# Designing a minibinder against a HigA family antitoxin

A binder at this site has to satisfy a surface where aromatic and aliphatic side chains lie close to charged and polar ones, on helices and neighbouring loops. Covering the oily parts can favor association, but burying a polar group without a partner has a cost. The target is a HigA family addiction module antitoxin from Comamonadaceae, and the binder has 90 residues.

Target sequence: MTALHTPPHPGEVLREYLPVDMSVTEVALRIGVSRQAFSKLLNGKAGVSAEMACRLASALQTRAEFWLSLQQAFDLWQVRQSGLPKVQRLAGLAKQ

Starting binder: MIIIFFEGKEKRIKSYEPLVNEINKAVKKGKPLMITIELENGTVVNIFRAKKKLYYIITTKNGEISAYYSPDEEEALRKLYEHIYEASKQ

Backbone model:
């Protein structure tokens, strides 16, 4: 078992929980978002916003925070994987 | 009080052993598996299947995140329960 693998993009998880007999267009219509916005999420080209998380929570009977935690885990992993530029501490700048 | 959210329903659970029983029941029901647990100390655990693997994400109240998975669900559950126990002590 590996503890620090790439977390899946929320869109990858979402794809596995959609009805197999329902088109992307029909799902988007039912949850009240544009097909383009929904397709971008499913393809990993957009993240889950708070509004989208609430819509998914209602549609799939989850907590909205479930989707947001997936997004957070993925985003942090992505940044950490790519390596950050050196960042200076801000201590001593606020009080002069 | 521990809160488990599964299939649109919330249950309030007082201790570790009933929580483990609820998780085991949910895992055995099959898909979909999307569970959220809130521990008393503010730690949140999200459990789900994707790509034939069981994943879980532990988020502490100060924002630290750990993500885990295993193709062997029994091993994944054992490690999950260890992490939940350790998190609940904090």
């Amino acid at each position: 078992m590996t503890a620090l693998h790439t977390p899946p993009h929320p869109g990858e998880v979402l794809r596995e929980y959609l009805p197999v007999d329902m088109s992307v267009t029909e799902v988007a219509l039912r949850i009240g978002v544009s097909r383009q916005a929904f397709s971008k999420l499913l393809n990993g080209k957009a993240g889950v916003s708070a509004e989208m998380a609430c819509r998914l929570a209602s549609a799939l009977q989850t907590r909205a925070e479930f989707w947001l935690s997936l997004q957070q885990a993925f985003d942090l992993w992505q940044v950490r994987q790519s390596g950050l530029p050196k960042v200076q501490r801000l201590a001593g700048l606020a009080k002069q | 009080m521990i809160i488990i959210f599964f299939e649109g329903k919330e249950k309030r659970i007082k201790s570790y052993e009933p929580l483990v029983n609820e998780i085991n029941k949910a895992v055995k029901k099959g898909k979909p598996l999307m569970i959220t647990i809130e521990l008393e100390n503010g730690t949140v655990v999200n459990i789900f299947r994707a790509k034939k693997k069981l994943y879980y994400i532990i988020t502490t109240k100060n924002g630290e995140i750990s993500a885990y998975y295993s193709p062997d669900e029994e091993e994944a559950l054992r490690k999950l329960y260890e992490h939940i126990y350790e998190a609940s002590k904090q």

All structures here are computed, and the effects on binding, however reasonable they look, are predictions that have not been measured. Each mutant is made from the current lead, the best design so far, and compared with it.

## F to H at position 48

The predicted binding outlook for F to H at position 48 is strongly negative. Binder F48, on strand 4, sits against target P8, V13, F66 and L70, and with histidine the complex cannot be modelled reliably. A smaller, polar ring is probably a poor match for this hydrophobic cluster.

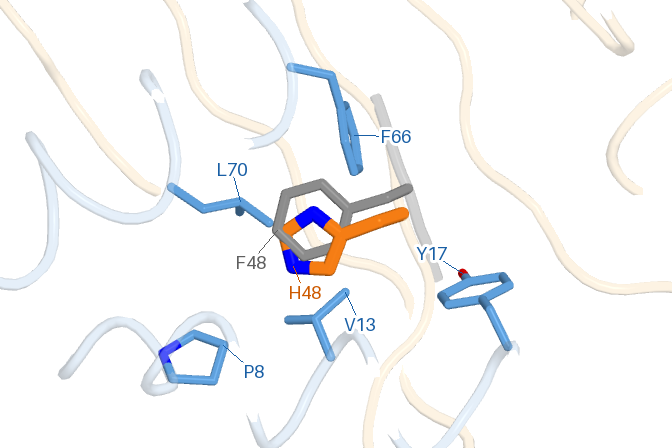
F to H at position 48 near target P8, V13, Y17, F66 and L70, with the old side chain gray, the new one orange and target residues blue. The close-ups each come from a single predicted structure, whose polar contacts are dashed; a bond that most other predictions lack is treated as absent in the text.

## A to L at position 67

After A to L at position 67, predicted affinity is higher. On strand 6, alanine only grazes target A3 and L4, whereas leucine reaches P7 and A73. Binder I57 and I65 also gain contact with target S69. The longer side chain seems to fill unused nonpolar space, and this mutant becomes the current lead.

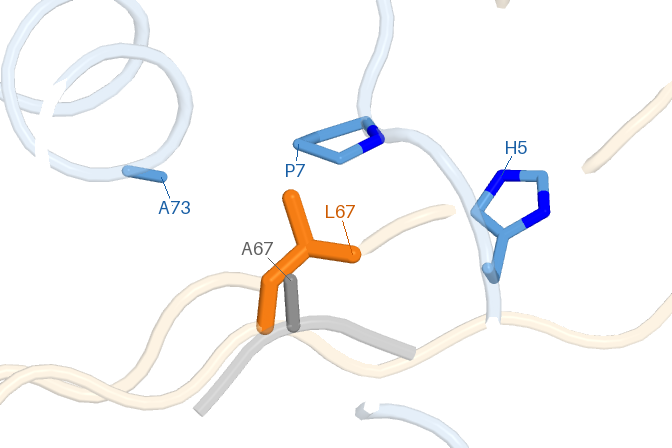
A to L at position 67, with target H5, P7 and A73.

## Y to V at position 55

Y to V at position 55 sends predicted affinity sharply down. Binder Y55, on strand 5, hydrogen bonds to target H5 and rests against H5 and P8. Valine, probably too short, makes no lasting contact. Binder L67 picks up H5 but loses A73, and I57 and I65 leave target S69.

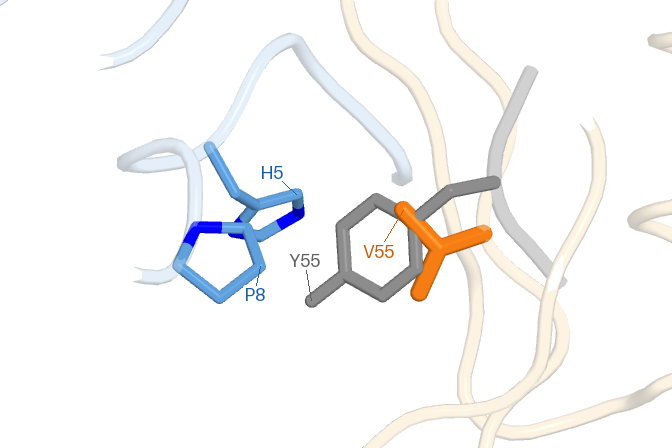
Y to V at position 55, with target H5 and P8.

## F to W at position 48

The binder bearing F to W at position 48 is predicted to fall far behind the current lead. Tryptophan keeps target V13, F66 and L70 but loses P8. Binder Y55 also loses P8, I65 loses S69, and the salt bridge from binder K31 to target E16 breaks. Together with the histidine result, this suggests a pocket that selects for size as well as hydrophobicity.

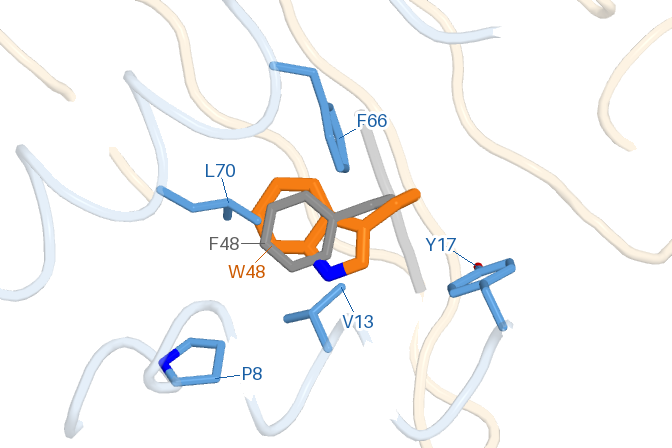
F to W at position 48, with target P8, V13, Y17, F66 and L70.

## A to G at position 50

Once A to G at position 50 is made, the modelled interaction is severely weakened. This strand 4 alanine lightly touches target P8, V13 and E16, and glycine only brushes E16. Binder K51 loses its backbone hydrogen bond to E16, while I57 and I65 lose target S69. The effect is large for one methyl group, so added backbone flexibility may contribute.

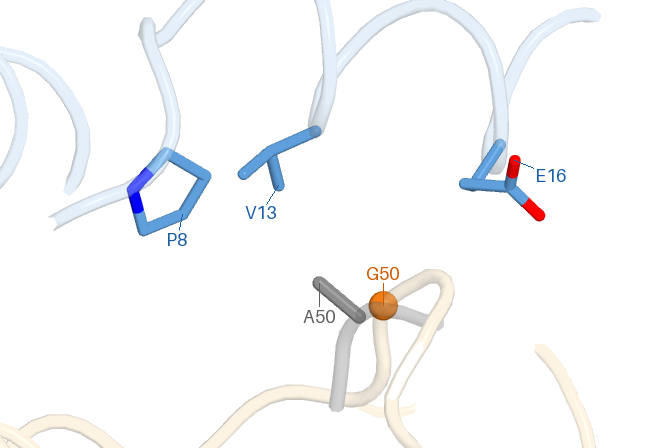
A to G at position 50, with target P8, V13 and E16.

## F to Y at position 5 and E to Y at position 10

Together, F to Y at position 5 and E to Y at position 10 are likely detrimental to binding. On strand 1, binder Y5 keeps phenylalanine's contacts with target T62 and R63 and adds Q61. On strand 2, Y10 still lies against R63 but cannot form glutamate's salt bridge. Binder A50 gains target P8, and K31 loses its bridge to E16. Lost charge pairing could explain the decline, though neither mutation is tested alone.

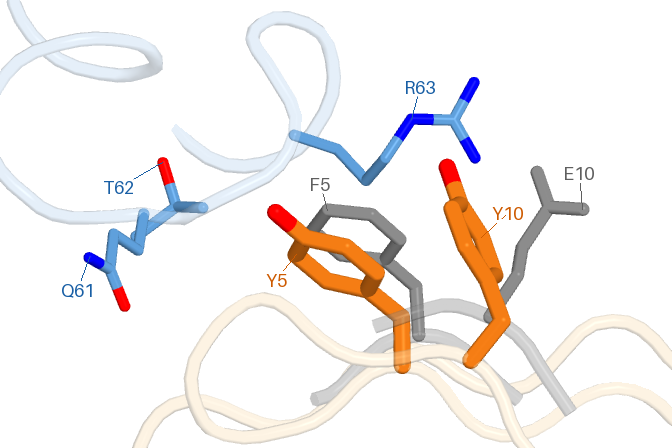
F to Y at position 5 and E to Y at position 10, with target Q61, T62 and R63.

## Y to I at position 55

For Y to I at position 55, the computed binding outlook is very poor. Like valine, isoleucine fails to hold target H5 or P8. Binder F48 loses P8 too, and I57 and I65 lose S69. Neither branched aliphatic residue replaces tyrosine, which suggests a need for its reach, its ring or its hydroxyl.

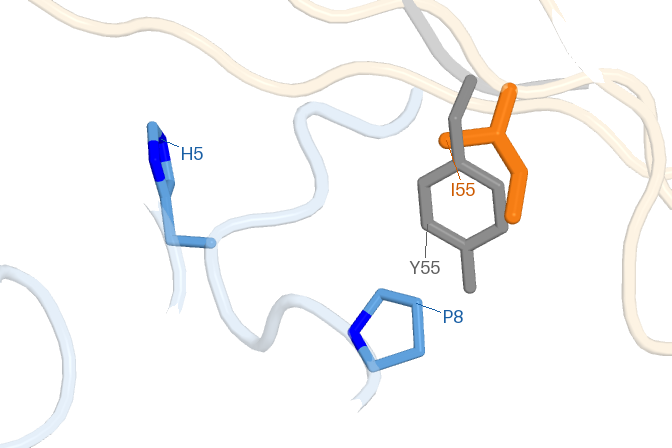
Y to I at position 55, with target H5 and P8.

## I to R at position 57 and I to V at position 65

After I to R at position 57 and I to V at position 65, expected affinity is much lower. In the current lead, binder I57 on strand 5 covers target S69 and L70, and I65 on strand 6 covers S69, Q72 and A73. The mutant has no dependable docked arrangement. A charge beside L70 is a plausible cause, but the shorter valine may share responsibility.

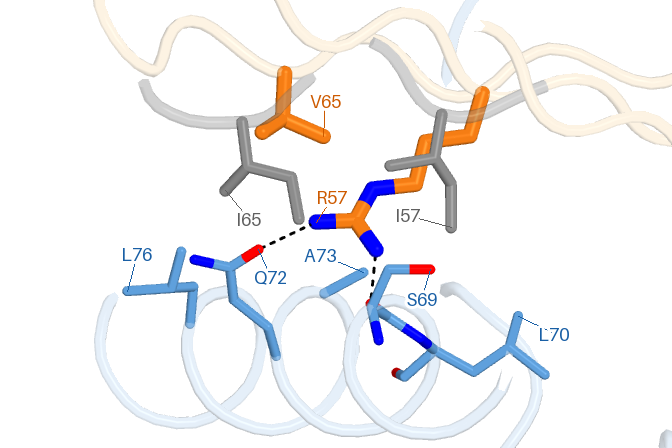
I to R at position 57 and I to V at position 65, with target S69, L70, Q72, A73 and L76.

## G to L at position 8 and I to K at position 35

Pairing G to L at position 8 with I to K at position 35 brings a steep drop in predicted affinity. Binder G8, in a loop, forms a hydrogen bond between its backbone and that of target Q61, while I35 on strand 3 just reaches F66. The mutant cannot be placed on the target with confidence. Leucine may strain a turn suited to glycine, or lysine may disturb the binder's own packing.

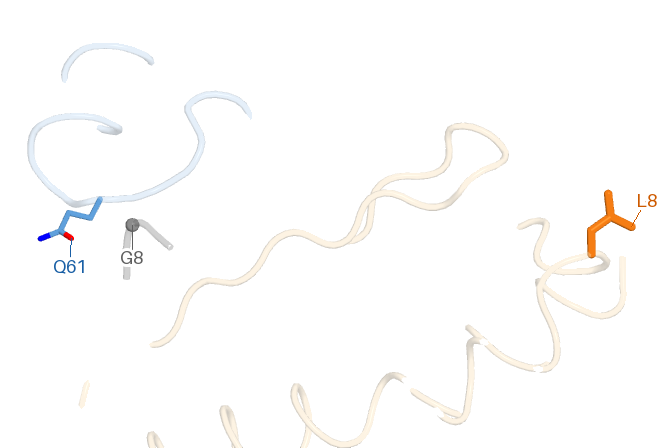
G to L at position 8, with target Q61 and the mutant laid onto the earlier design's pose.

## L to K at position 33

The binder carrying L to K at position 33 does far worse than the current lead in the predictions. This loop residue keeps its backbone hydrogen bond to target Y17, and binder F5 gains Q61. However, the K31 bridge to target E16, the N46 hydrogen bond to S69 and the F48 contact with P8 all disappear. The local contact does not explain the result, though a charge here may unsettle the loop.

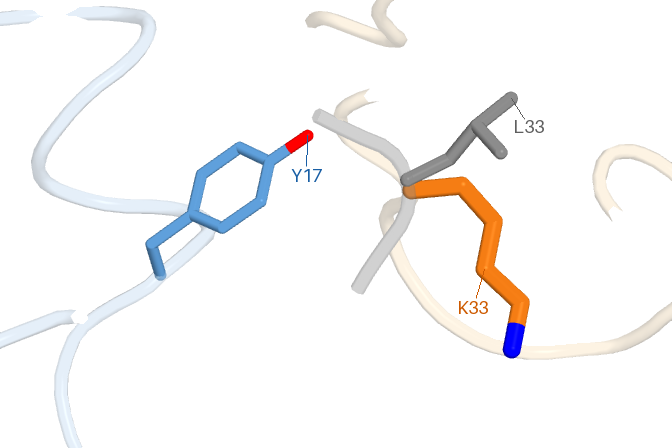
L to K at position 33, with target Y17.

## A to I at position 50 and K to L at position 51

Once A to I at position 50 and K to L at position 51 are made, the computed interaction is badly undermined. Binder I50 presses against target P8, E12 and E16. In the adjoining loop, L51 retains the backbone hydrogen bond to E16 but lacks lysine's salt bridge to E12. Binder L67 gains target P8 as Y55 loses it, and I57 and I65 lose S69. Isoleucine's branched shape, the missing lysine or both could be responsible.

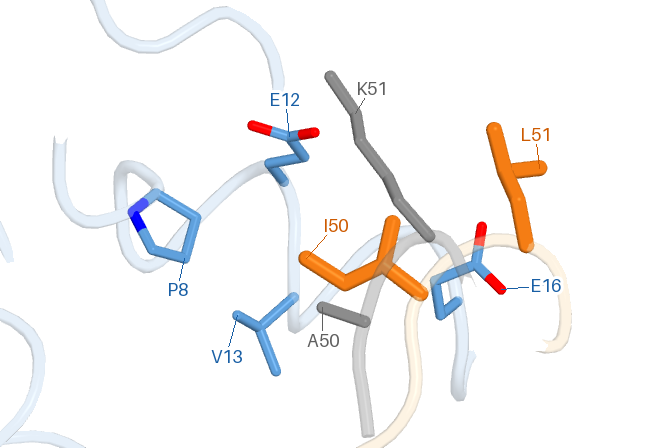
A to I at position 50 and K to L at position 51, with target P8, E12, V13 and E16.

## A to F at position 50

A to F at position 50 is likely beneficial for binding. Where alanine makes only glancing contact, phenylalanine lies against target P8, E12, V13 and E16. The gain comes despite the loss of binder K31's bridge to E16, K51's bridge to E12 and L67's contact with A73. A flat ring seems to cover this patch well enough to outweigh them, so bulk alone is unlikely to explain the previous mutant. This becomes the current lead, carrying L67 and F50.

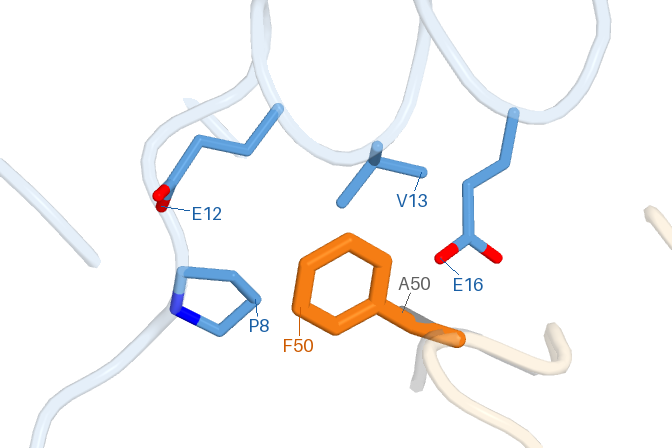
A to F at position 50, with target P8, E12, V13 and E16.

## F to Q at position 5

The modelled binding outlook for F to Q at position 5 is strongly unfavorable. Binder F5 rests on target T62 and R63. Glutamine stays against R63 and hydrogen bonds to it, but gives up T62. An exposed hydrogen bond competes with water and is probably poor compensation for an aromatic face beside arginine.

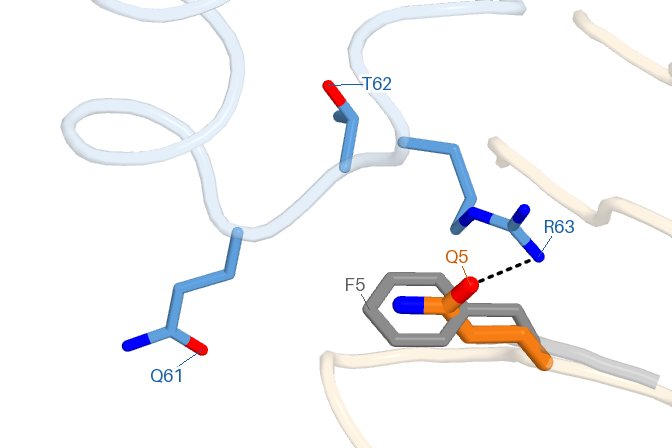
F to Q at position 5, with target Q61, T62 and R63.

## P to L at position 32 and M to A at position 34

After P to L at position 32 and M to A at position 34, computed affinity is higher. Beforehand, binder P32 leans on target Y17, and M34 fills a patch formed by Y17, T62, F66 and W67. Afterwards, A34 touches only F66, and binder L33 takes over the whole patch. The backbone hydrogen bond to Y17 moves from L33 to L32. Binder K31 now lies against Y17 and hydrogen bonds to the target E16 backbone, while N46 loses its bond to S69 and F50 loses E16.

Removing proline may free the loop while alanine makes room for L33, but neither mutation can be credited alone. Both join the current lead.

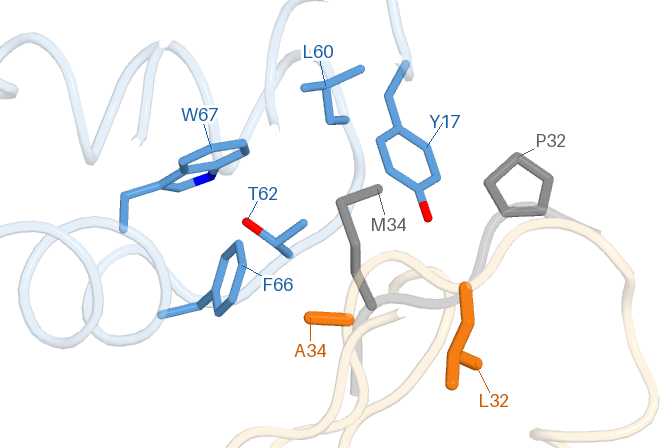
P to L at position 32 and M to A at position 34, with target Y17, L60, T62, F66 and W67.

## I to H at position 65

I to H at position 65 leaves predicted affinity about level. Histidine keeps isoleucine's contacts with target S69 and Q72, adds A73, and hydrogen bonds to the backbone of S69 and A73. The new bonds may simply offset the cost of taking a polar ring out of water. The current lead keeps I65.

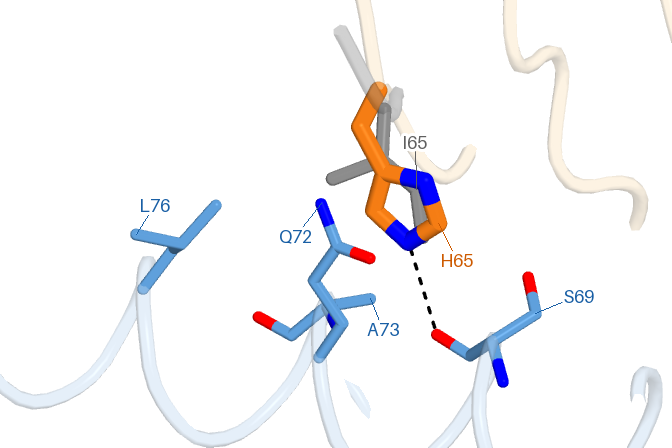
I to H at position 65, with target S69, Q72, A73 and L76.

## L to Q at position 33

The binder bearing L to Q at position 33 is predicted to underperform the current lead. Leucine nestles among target Y17, T62, F66 and W67, whereas glutamine only skims Y17. Binder K31 loses its contacts with E16 and Y17, and L32 loses its backbone bond to Y17. Binder A34 gains T62 and F50 regains E16, apparently without making up the difference. The rearranged loop seems to rely on a hydrophobic anchor here.

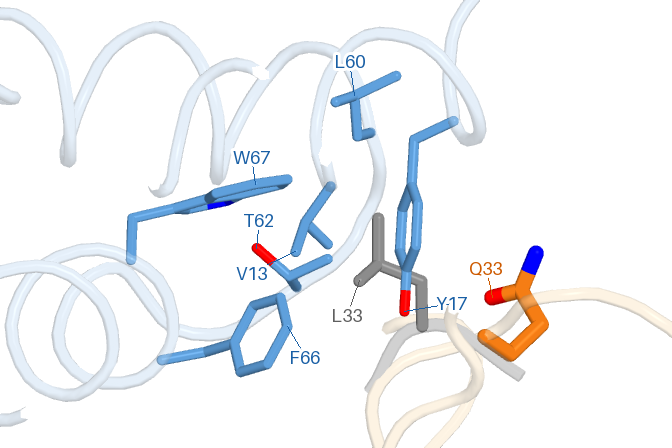
L to Q at position 33, with target V13, Y17, L60, T62, F66 and W67.

## The resulting design

The best design overall combines P to L at position 32, M to A at position 34, A to F at position 50 and A to L at position 67. It is predicted to bind far better than the starting binder, with a confidently modelled interface.

Final binder: MIIIFFEGKEKRIKSYEPLVNEINKAVKKGKLLAITIELENGTVVNIFRFKKKLYYIITTKNGEISLYYSPDEEEALRKLYEHIYEASKQ

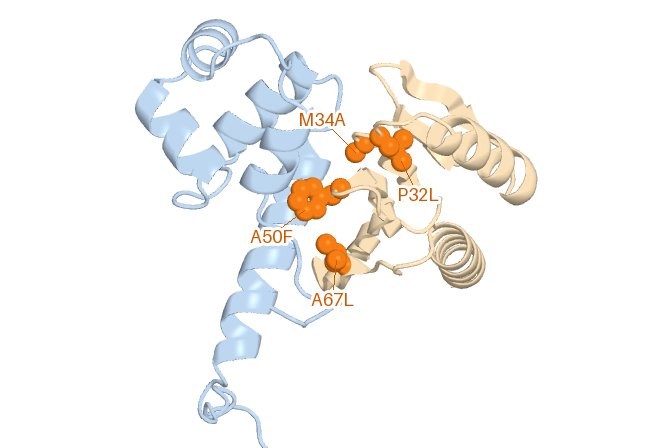
The whole final complex, with the target pale blue, the binder pale orange and the side chains that differ from the start as orange spheres.

## What this target wants from a binder

The predictions favor closely fitted aromatic side chains around target P8 and V13: phenylalanine at binder positions 48 and 50, and tyrosine at 55. They favor leucine at 67 against target P7 and A73, and leucine at 33, flanked by L32 and A34, against target Y17, T62, F66 and W67. Beside target R63, they favor an aromatic ring at binder position 5 and probably glutamate at 10. Position 65 accepts either isoleucine or histidine. Keeping binder G8, I35 and I57 is prudent, although each is changed only in a pair.

The predictions argue against histidine or tryptophan at binder position 48, glycine at 50, valine or isoleucine at 55, glutamine at 5, and lysine or glutamine at 33. Well-fitted nonpolar coverage appears to count for more than extra hydrogen bonds or the salt bridges to target E12 and E16.